# Mutating a nanobody against a DUF4176 domain-containing protein

A site that mixes oily side chains with polar ones and exposed backbone poses a double problem: a binder has to cover the nonpolar surface while replacing the hydrogen bonds that polar groups would otherwise make with water. The target here, a DUF4176 domain-containing protein from an unclassified Bifidobacterium, presents such a site across its loops and a helical stretch. Every structure below is a prediction, and every outcome is inferred from those predictions, with nothing measured.

Target sequence: MFRTDEWLPIGSVVHVEDTNRLLMIAGAMQRDEATGKLWDYMGYPYPEGSTDPLKGVLFNKSGVDGVYSIGYLPAEGLNYLQMLKENEPEYLKAKEQAGSGADSVPADDGDEPAGDGGEA

Starting nanobody: QVQLQESGGGLVQPGGSLRLSCAASGSVSDILVIGWYRQAPGKQRELVAAIVDGERIEYADSVKGRFTISRDNAKNTVYLQMNSLKPEDTAVYYCTAILYSNLKFYWGQGTQVTVSS

In silico complex, binder last:
């Protein structure tokens, strides 16, 4: 199982623990507008992508337990990864202040029912 | 883990040329990205040029047509040929690698390039 605390490129395809789908990373340093919490990534089910933008899955680096594809790295992508690394101290400070509660709302953002919404 | 050793920096007049070298050792078969970043005073590090996945070459827009990245696989060495240098190219240039196995950035110590009259 591959795990890293480094930033993965946008477009990487990963597995996240306790999920049943591969996810494509579509955003980094993401804020959940409903709770104000910060998450390392937002992703969409792969290969369907963003069929409903409100149903993105929020998750952290620590939840990634498999990397199936590393996203495309043009010059701008390499700069973006370096920028994320340089900004990470301020991001972690803000994340701790915003998310001093639990790490709880990965699947139900925006009232999403993707297979889990039907369970009681 | 890789070790990166730069050489070739220096002082040059505008319009001049320099060639940077970077010798890589250690887990060189695990390199996903190898290339060059630079950092000017008061700015963030920025990509200059890179070879990705052993084949694809990427350049920053600001250096296209002036800089050329190349490699010598027998020596595990990457070169940056810098032509038509401008004062805005003044920076510390870092050889940089990213490994497949951990996605970690590895950096050389940096070499100063100064473009000044």
């Amino acid at each position: 199982m591959f795990r890293t605390d480094e930033w993965l490129p946008i477009g990487s395809v990963v597995h996240v623990e306790d999920t049943n789908r591969l996810l494509m990373i579509a955003g980094a340093m993401q804020r959940d507008e409903a709770t104000g919490k910060l998450w390392d990534y937002m992703g969409y089910p792969y290969p369907e992508g963003s069929t409903d933008p409100l149903k993105g899955v929020l998750f952290n680096k620590s939840g990634v337990d498999g990397v199936y594809s590393i996203g495309y790295l043009p010059a701008e992508g390499l700069n973006y990864l370096q920028m994320l690394k340089e900004n990470e101290p301020e991001y972690l400070k803000a994340k701790e202040q915003a998310g001093s509660g639990a790490d709880s709302v990965p699947a139900d953002d925006g009232d999403e029912p993707a297979g889990d919404g039907g369970e009681a | 883990q890789v070790q990166l050793q730069e050489s070739g920096g220096g002082l040059v007049q505008p319009g001049g040329s320099l060639r940077l070298s970077c010798a890589a050792s250690g887990s060189v078969s695990d390199i996903l990205v190898i290339g060059w970043y630079r950092q000017a005073p008061g700015k963030q590090r920025e990509l200059v040029a890179a070879i990705v996945d052993g084949e694809r070459i990427e350049y920053a827009d600001s250096v296209k047509g002036r800089f050329t990245i190349s490699r010598d696989n027998a020596k595990n060495t990457v070169y940056l040929q810098m032509n038509s240098l401008k004062p805005e190219d003044t920076a510390v240039y870092y050889c940089t690698a990213i490994l497949y196995s951990n996605l970690k950035f590895y950096w050389g110590q940096g070499t100063q390039v100064t473009v000044s009259s």

Residues are numbered sequentially along each chain, without an antibody numbering scheme. In the starting model, the nanobody's framework lies against the target's helical stretch from A75 to E86, CDR2 meets target residues Y72 to A75, and CDR3 reaches both the target's N-terminal loop and its L81. All mutations are in the binder. Each variant is made from the incumbent, the best design so far, and compared with it.

1. R56N, in CDR2, scores below the starting design. The arginine rests against target Y72 and donates a hydrogen bond to the backbone of target L73, whereas asparagine keeps no stable contact. Asparagine can donate hydrogen bonds too, but it is probably too short to reach this loop. The starting design remains the incumbent.

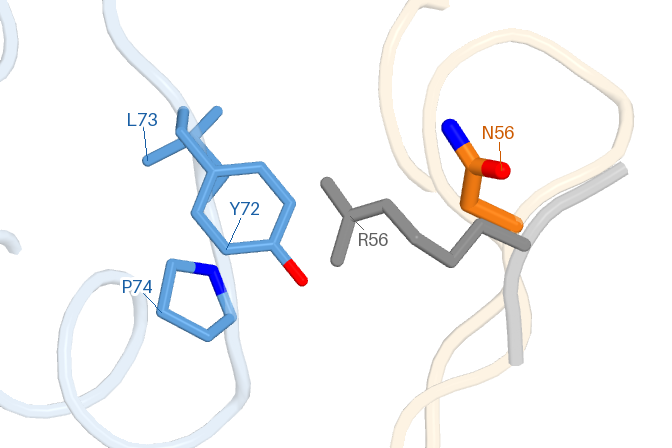
R56N is shown beside target Y72, L73 and P74, with the old side chain in gray, the new one in orange and target residues in blue. Only one of the repeated predictions is pictured each time, with dashes for its possible hydrogen bonds; the text counts only contacts that most of the models share.

2. With E55T, also in CDR2, the variant scores about level with the incumbent and is not kept. Neither glutamate nor threonine holds a contact with the target, which may be why removing the charge matters little. Elsewhere, binder L103 loses contact with target F2 at no evident cost.

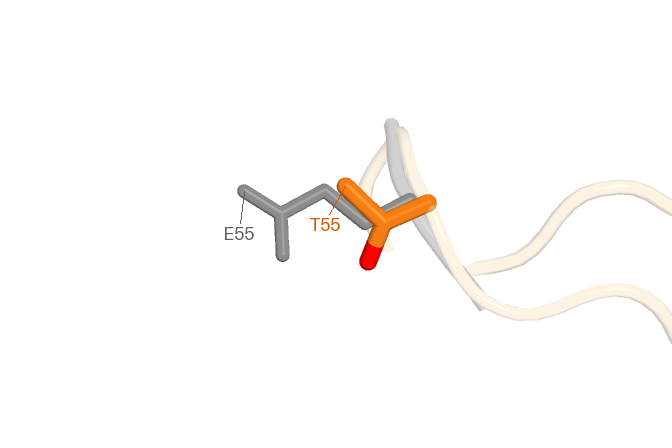
E55T is shown with no target residue near enough to be drawn.

3. N102Y puts an aromatic ring into CDR3 and scores below the incumbent. The hydrogen bond to target T4 survives, since it comes from the binder's backbone. Tyrosine adds a contact with target F2, but binder L103 loses its own contact there, so the ring may simply displace a neighbor that was already covering that surface.

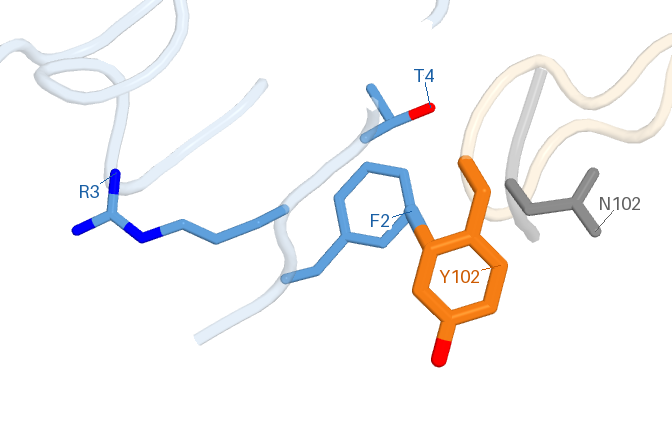
N102Y is shown with target F2, R3 and T4.

4. The CDR3 mutation F105L scores below the incumbent. Phenylalanine lies against L81 in the target's helical stretch, while leucine gives up that contact and only grazes target E6 and Q82. Both side chains are hydrophobic, so the likely difference is the reach and broad face of the ring.

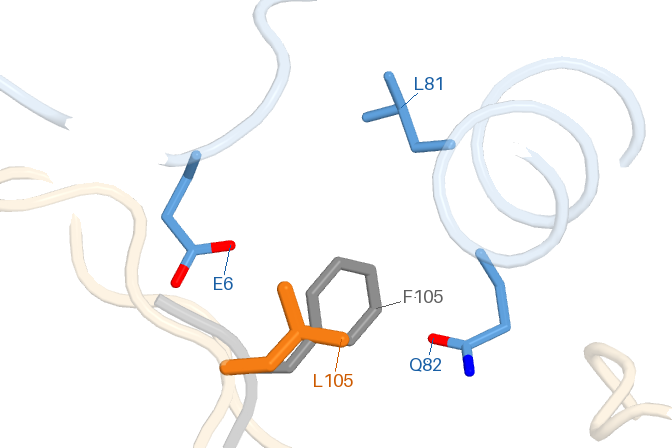
F105L is shown with target E6, L81 and Q82.

5. R56Y, back in CDR2, scores far below the incumbent. Arginine engages target Y72 and the L73 backbone, but the tyrosine variant cannot be placed reliably on the target, leaving no new contacts to interpret. A rigid ring may be a poor substitute for a flexible chain tipped with hydrogen bond donors.

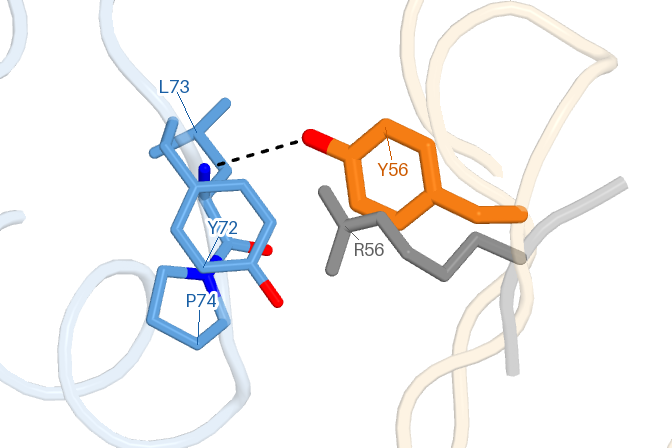
R56Y is shown with target Y72, L73 and P74.

6. Adding a positive charge to CDR3 with N102R gives a variant that scores below the incumbent. Arginine keeps the backbone hydrogen bond to target T4 and gains nothing, so the contacts do not explain the drop. Taken with N102Y, it suggests that large side chains are unwelcome here.

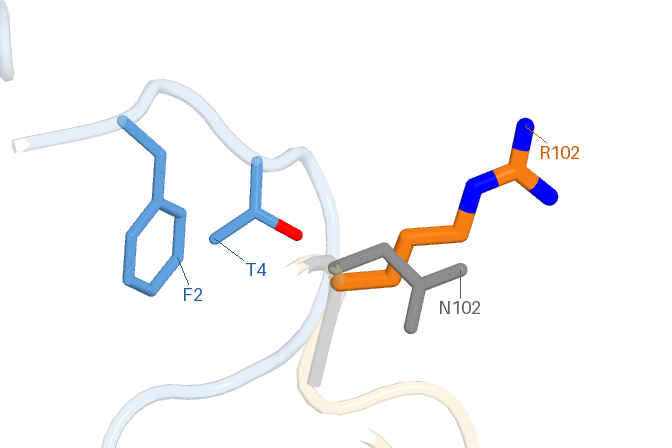
N102R is shown with target F2 and T4.

7. F105W scores above the incumbent and takes its place. Where phenylalanine touches target L81, tryptophan spreads across target L81, Q82 and K85. Residues three or four apart share a face of a helix, and a broad indole ring can cover a leucine along with the carbon stems of nearby glutamine and lysine. This wider coverage probably explains the order at this CDR3 position: leucine, then phenylalanine, then tryptophan at the top.

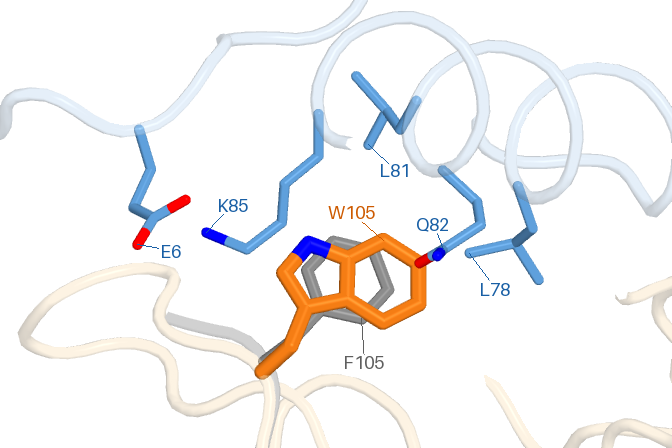
F105W is shown with target E6, L78, L81, Q82 and K85.

8. E58L, made in CDR2 of the design that now carries F105W, scores far below it. Leucine still sits against target P74 and A75 but cannot make glutamate's hydrogen bond to the A75 backbone. Backbone NH groups at the start of a helix often lack partners, which makes a carboxylate a natural fit. The framework is affected too: binder Y37 loses its hydrogen bond to the backbone of target L78, and binder L47 loses both its contact with target L78 and its backbone hydrogen bond to target N79. The glutamate may therefore help position the whole nanobody.

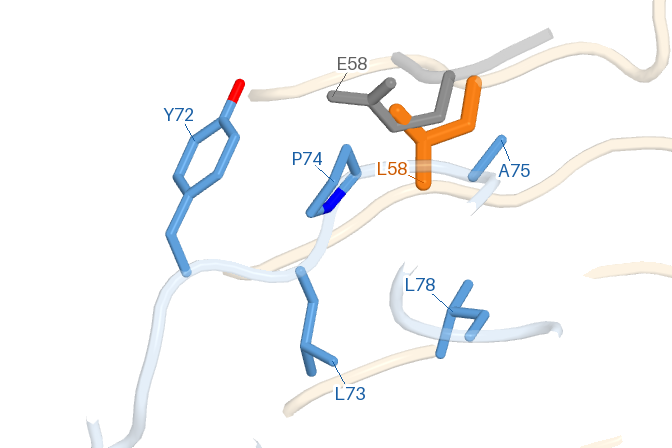
E58L is shown with target Y72, L73, P74, A75 and L78.

9. Trimming CDR1 with V33A leaves the variant roughly even with the incumbent, so valine stays. Valine presses against target L78, which alanine only brushes. Meanwhile, binder K104 trades its contact with target E6 for a salt bridge to target D5. The changes may offset each other, or each may matter little.

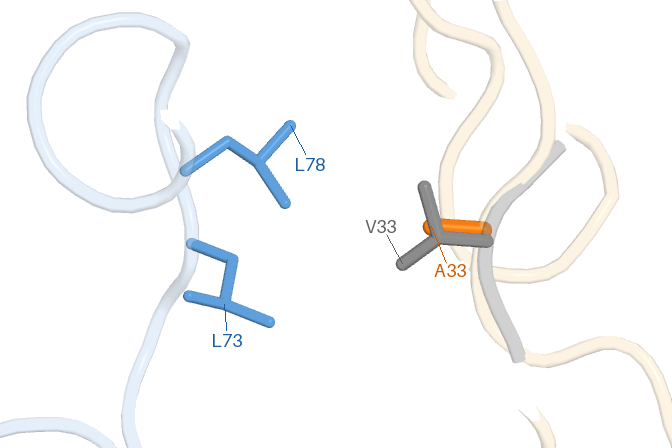
V33A is shown with target L73 and L78.

10. L103M, in CDR3, scores above the incumbent and is carried forward with F105W. Leucine contacts target F2 and L8, and methionine keeps both while adding target P9 and I70. Its longer, unbranched side chain can bend to follow an irregular surface, which plausibly lets it fill more of this hydrophobic patch between the target's loops.

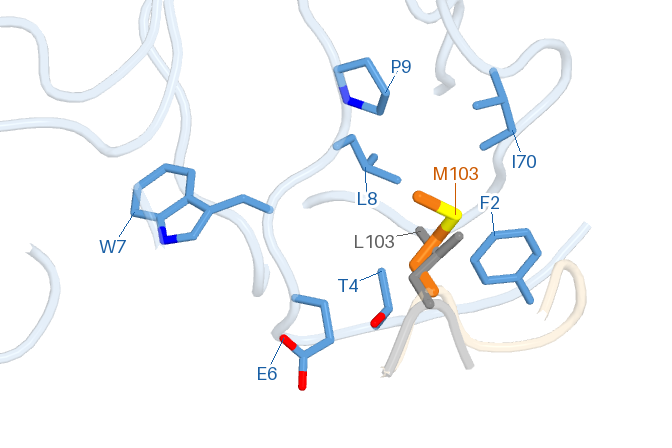
L103M is shown among target residues including F2, L8, P9 and I70.

11. The variant with Y100R, another CDR3 mutation, scores above the incumbent and replaces it, retaining F105W and L103M. Tyrosine and arginine alike make only glancing contact with target F2 and I70, so the contacts do not account for the gain. A positive charge might suit this acidic target at longer range, but arginine shows no salt bridge and the idea is conjecture.

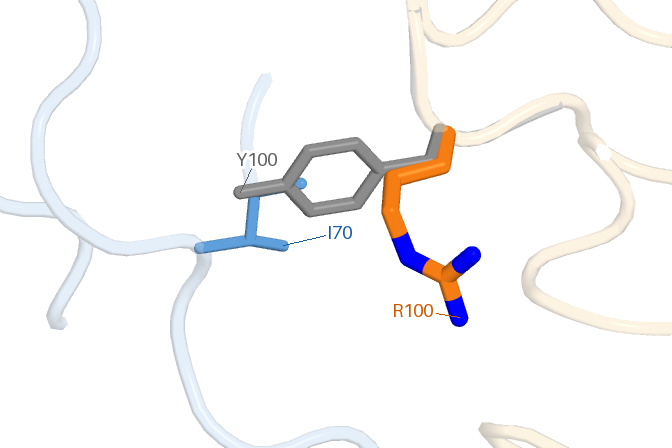
Y100R is shown with target I70.

12. V52A shortens a CDR2 side chain and scores below the new incumbent. Valine lightly touches target L73 and L78, while alanine skims only L73. In the framework, binder Y37 and L47 lose their hydrogen bonds to target L78 and N79, respectively, and binder R45 exchanges its packing against target Q82 for a backbone hydrogen bond. Despite its faint contacts, valine may help set how the two surfaces meet.

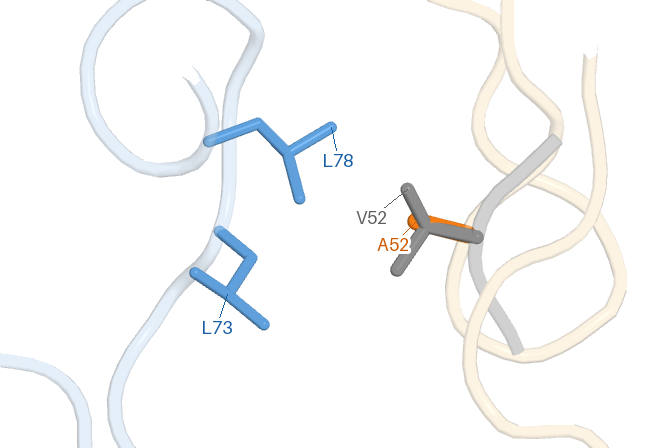
V52A is shown with target L73 and L78.

13. Enlarging the same side chain with V52I also scores below the incumbent. Isoleucine turns valine's light touch on target L78 into full contact, so the contacts alone offer no reason for the decline. With both a smaller and a larger residue falling short, the position seems to have a narrow size preference.

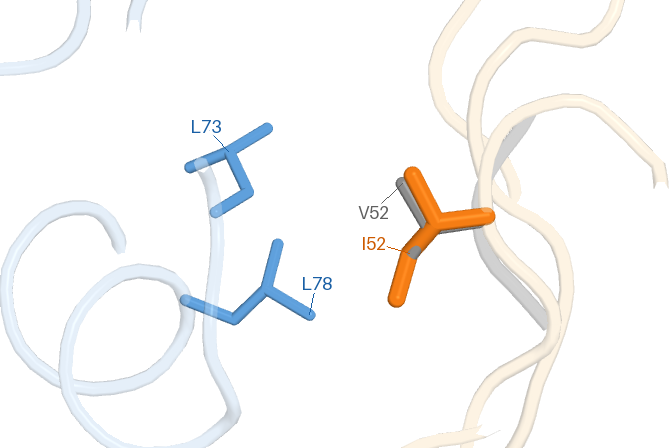
V52I is shown with target L73 and L78.

14. R56P scores far below the incumbent. Proline loses arginine's contact with target Y72 and its hydrogen bond to the L73 backbone, and makes no lasting contact of its own. CDR2 appears to shift, as binder V52 now meets target L73 and binder E55 meets target Y72. At the same time, binder Y37 loses its hydrogen bond to target L78, and binder R45 and L47 come away from target Q82 and L78, respectively. Proline's constrained backbone may add to the cost of removing arginine, which none of the three replacements makes up.

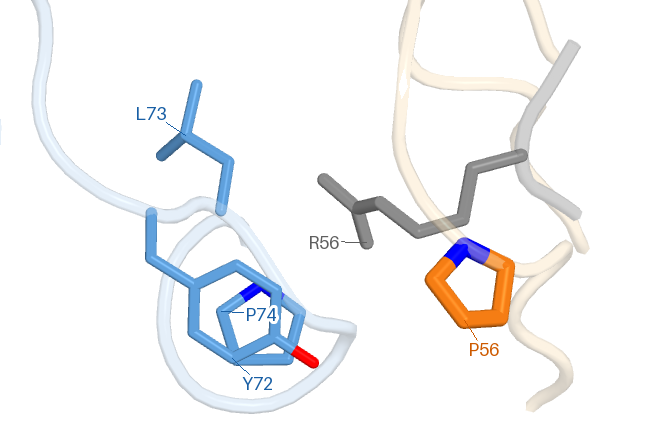
R56P is shown with target Y72, L73 and P74.

15. With M103N in CDR3, the variant scores far below the incumbent. In the incumbent's current model, methionine nestles against target F2, P9 and I70, whereas the asparagine variant yields no trustworthy arrangement of the complex. A short polar amide is probably ill suited to a patch that accepts leucine and favors methionine.

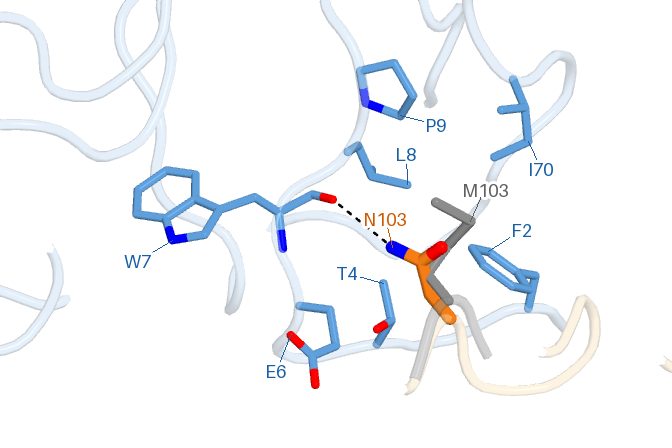
M103N is shown among target residues including F2, L8, P9 and I70.

16. K104T, in CDR3, scores on a par with the incumbent and is not adopted. Lysine now forms a salt bridge with target D5, which threonine gives up for a marginal contact with target E6. The bridge seems to contribute little, as is common when water competes for both charges.

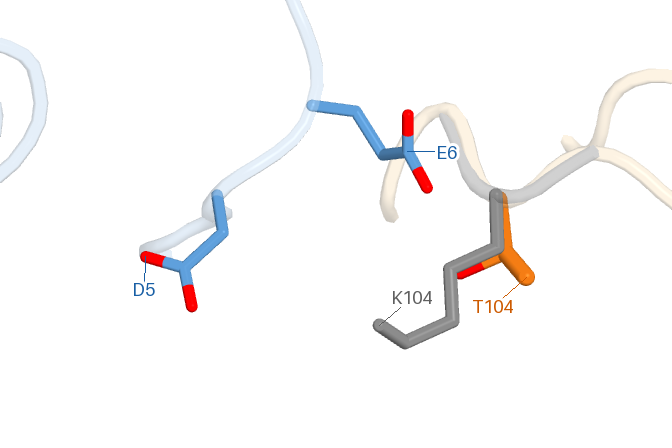
K104T is shown with target D5 and E6.

The best design overall carries Y100R, L103M and F105W, all in CDR3. It scores far above the starting nanobody, and its interface is predicted with confidence.

Final nanobody: QVQLQESGGGLVQPGGSLRLSCAASGSVSDILVIGWYRQAPGKQRELVAAIVDGERIEYADSVKGRFTISRDNAKNTVYLQMNSLKPEDTAVYYCTAILRSNMKWYWGQGTQVTVSS

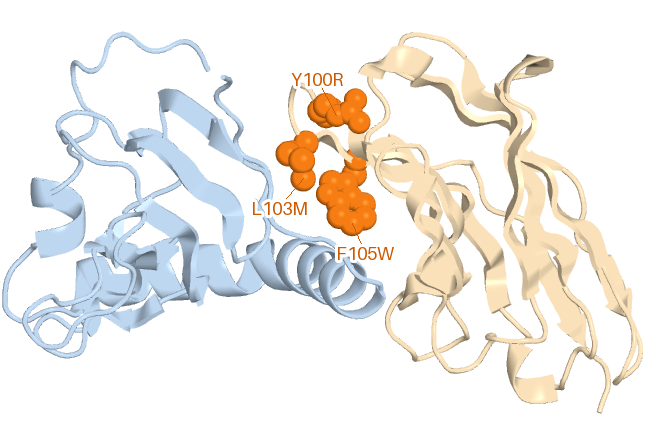
The final complex is shown with the target in pale blue, the binder in pale orange and the side chains that differ from the start as orange spheres.

The predictions favor a binder that covers two hydrophobic areas of this target with CDR3. Position 103 does best with a long, flexible, nonpolar side chain, methionine, against target F2, P9 and I70. Position 105 does best with a broad aromatic one, tryptophan, across target L81, Q82 and K85. Arginine is preferred to tyrosine at position 100, for reasons the contacts leave open.

In CDR2, the predictions favor polar side chains that reach the target's backbone: arginine at 56 donating a hydrogen bond to target L73, and glutamate at 58 accepting one from target A75. Binder framework residues Y37, R45, L47 and W107 complete the modelled interface along the helical stretch, although no variant tests them directly.

By the same predictions, the changes to avoid are replacing binder R56 or E58, putting a short polar residue at 103, shrinking 105, enlarging N102, and moving V52 either up or down in size. Binder positions 33, 55 and 104 each tolerate the one substitution tried, without a predicted gain.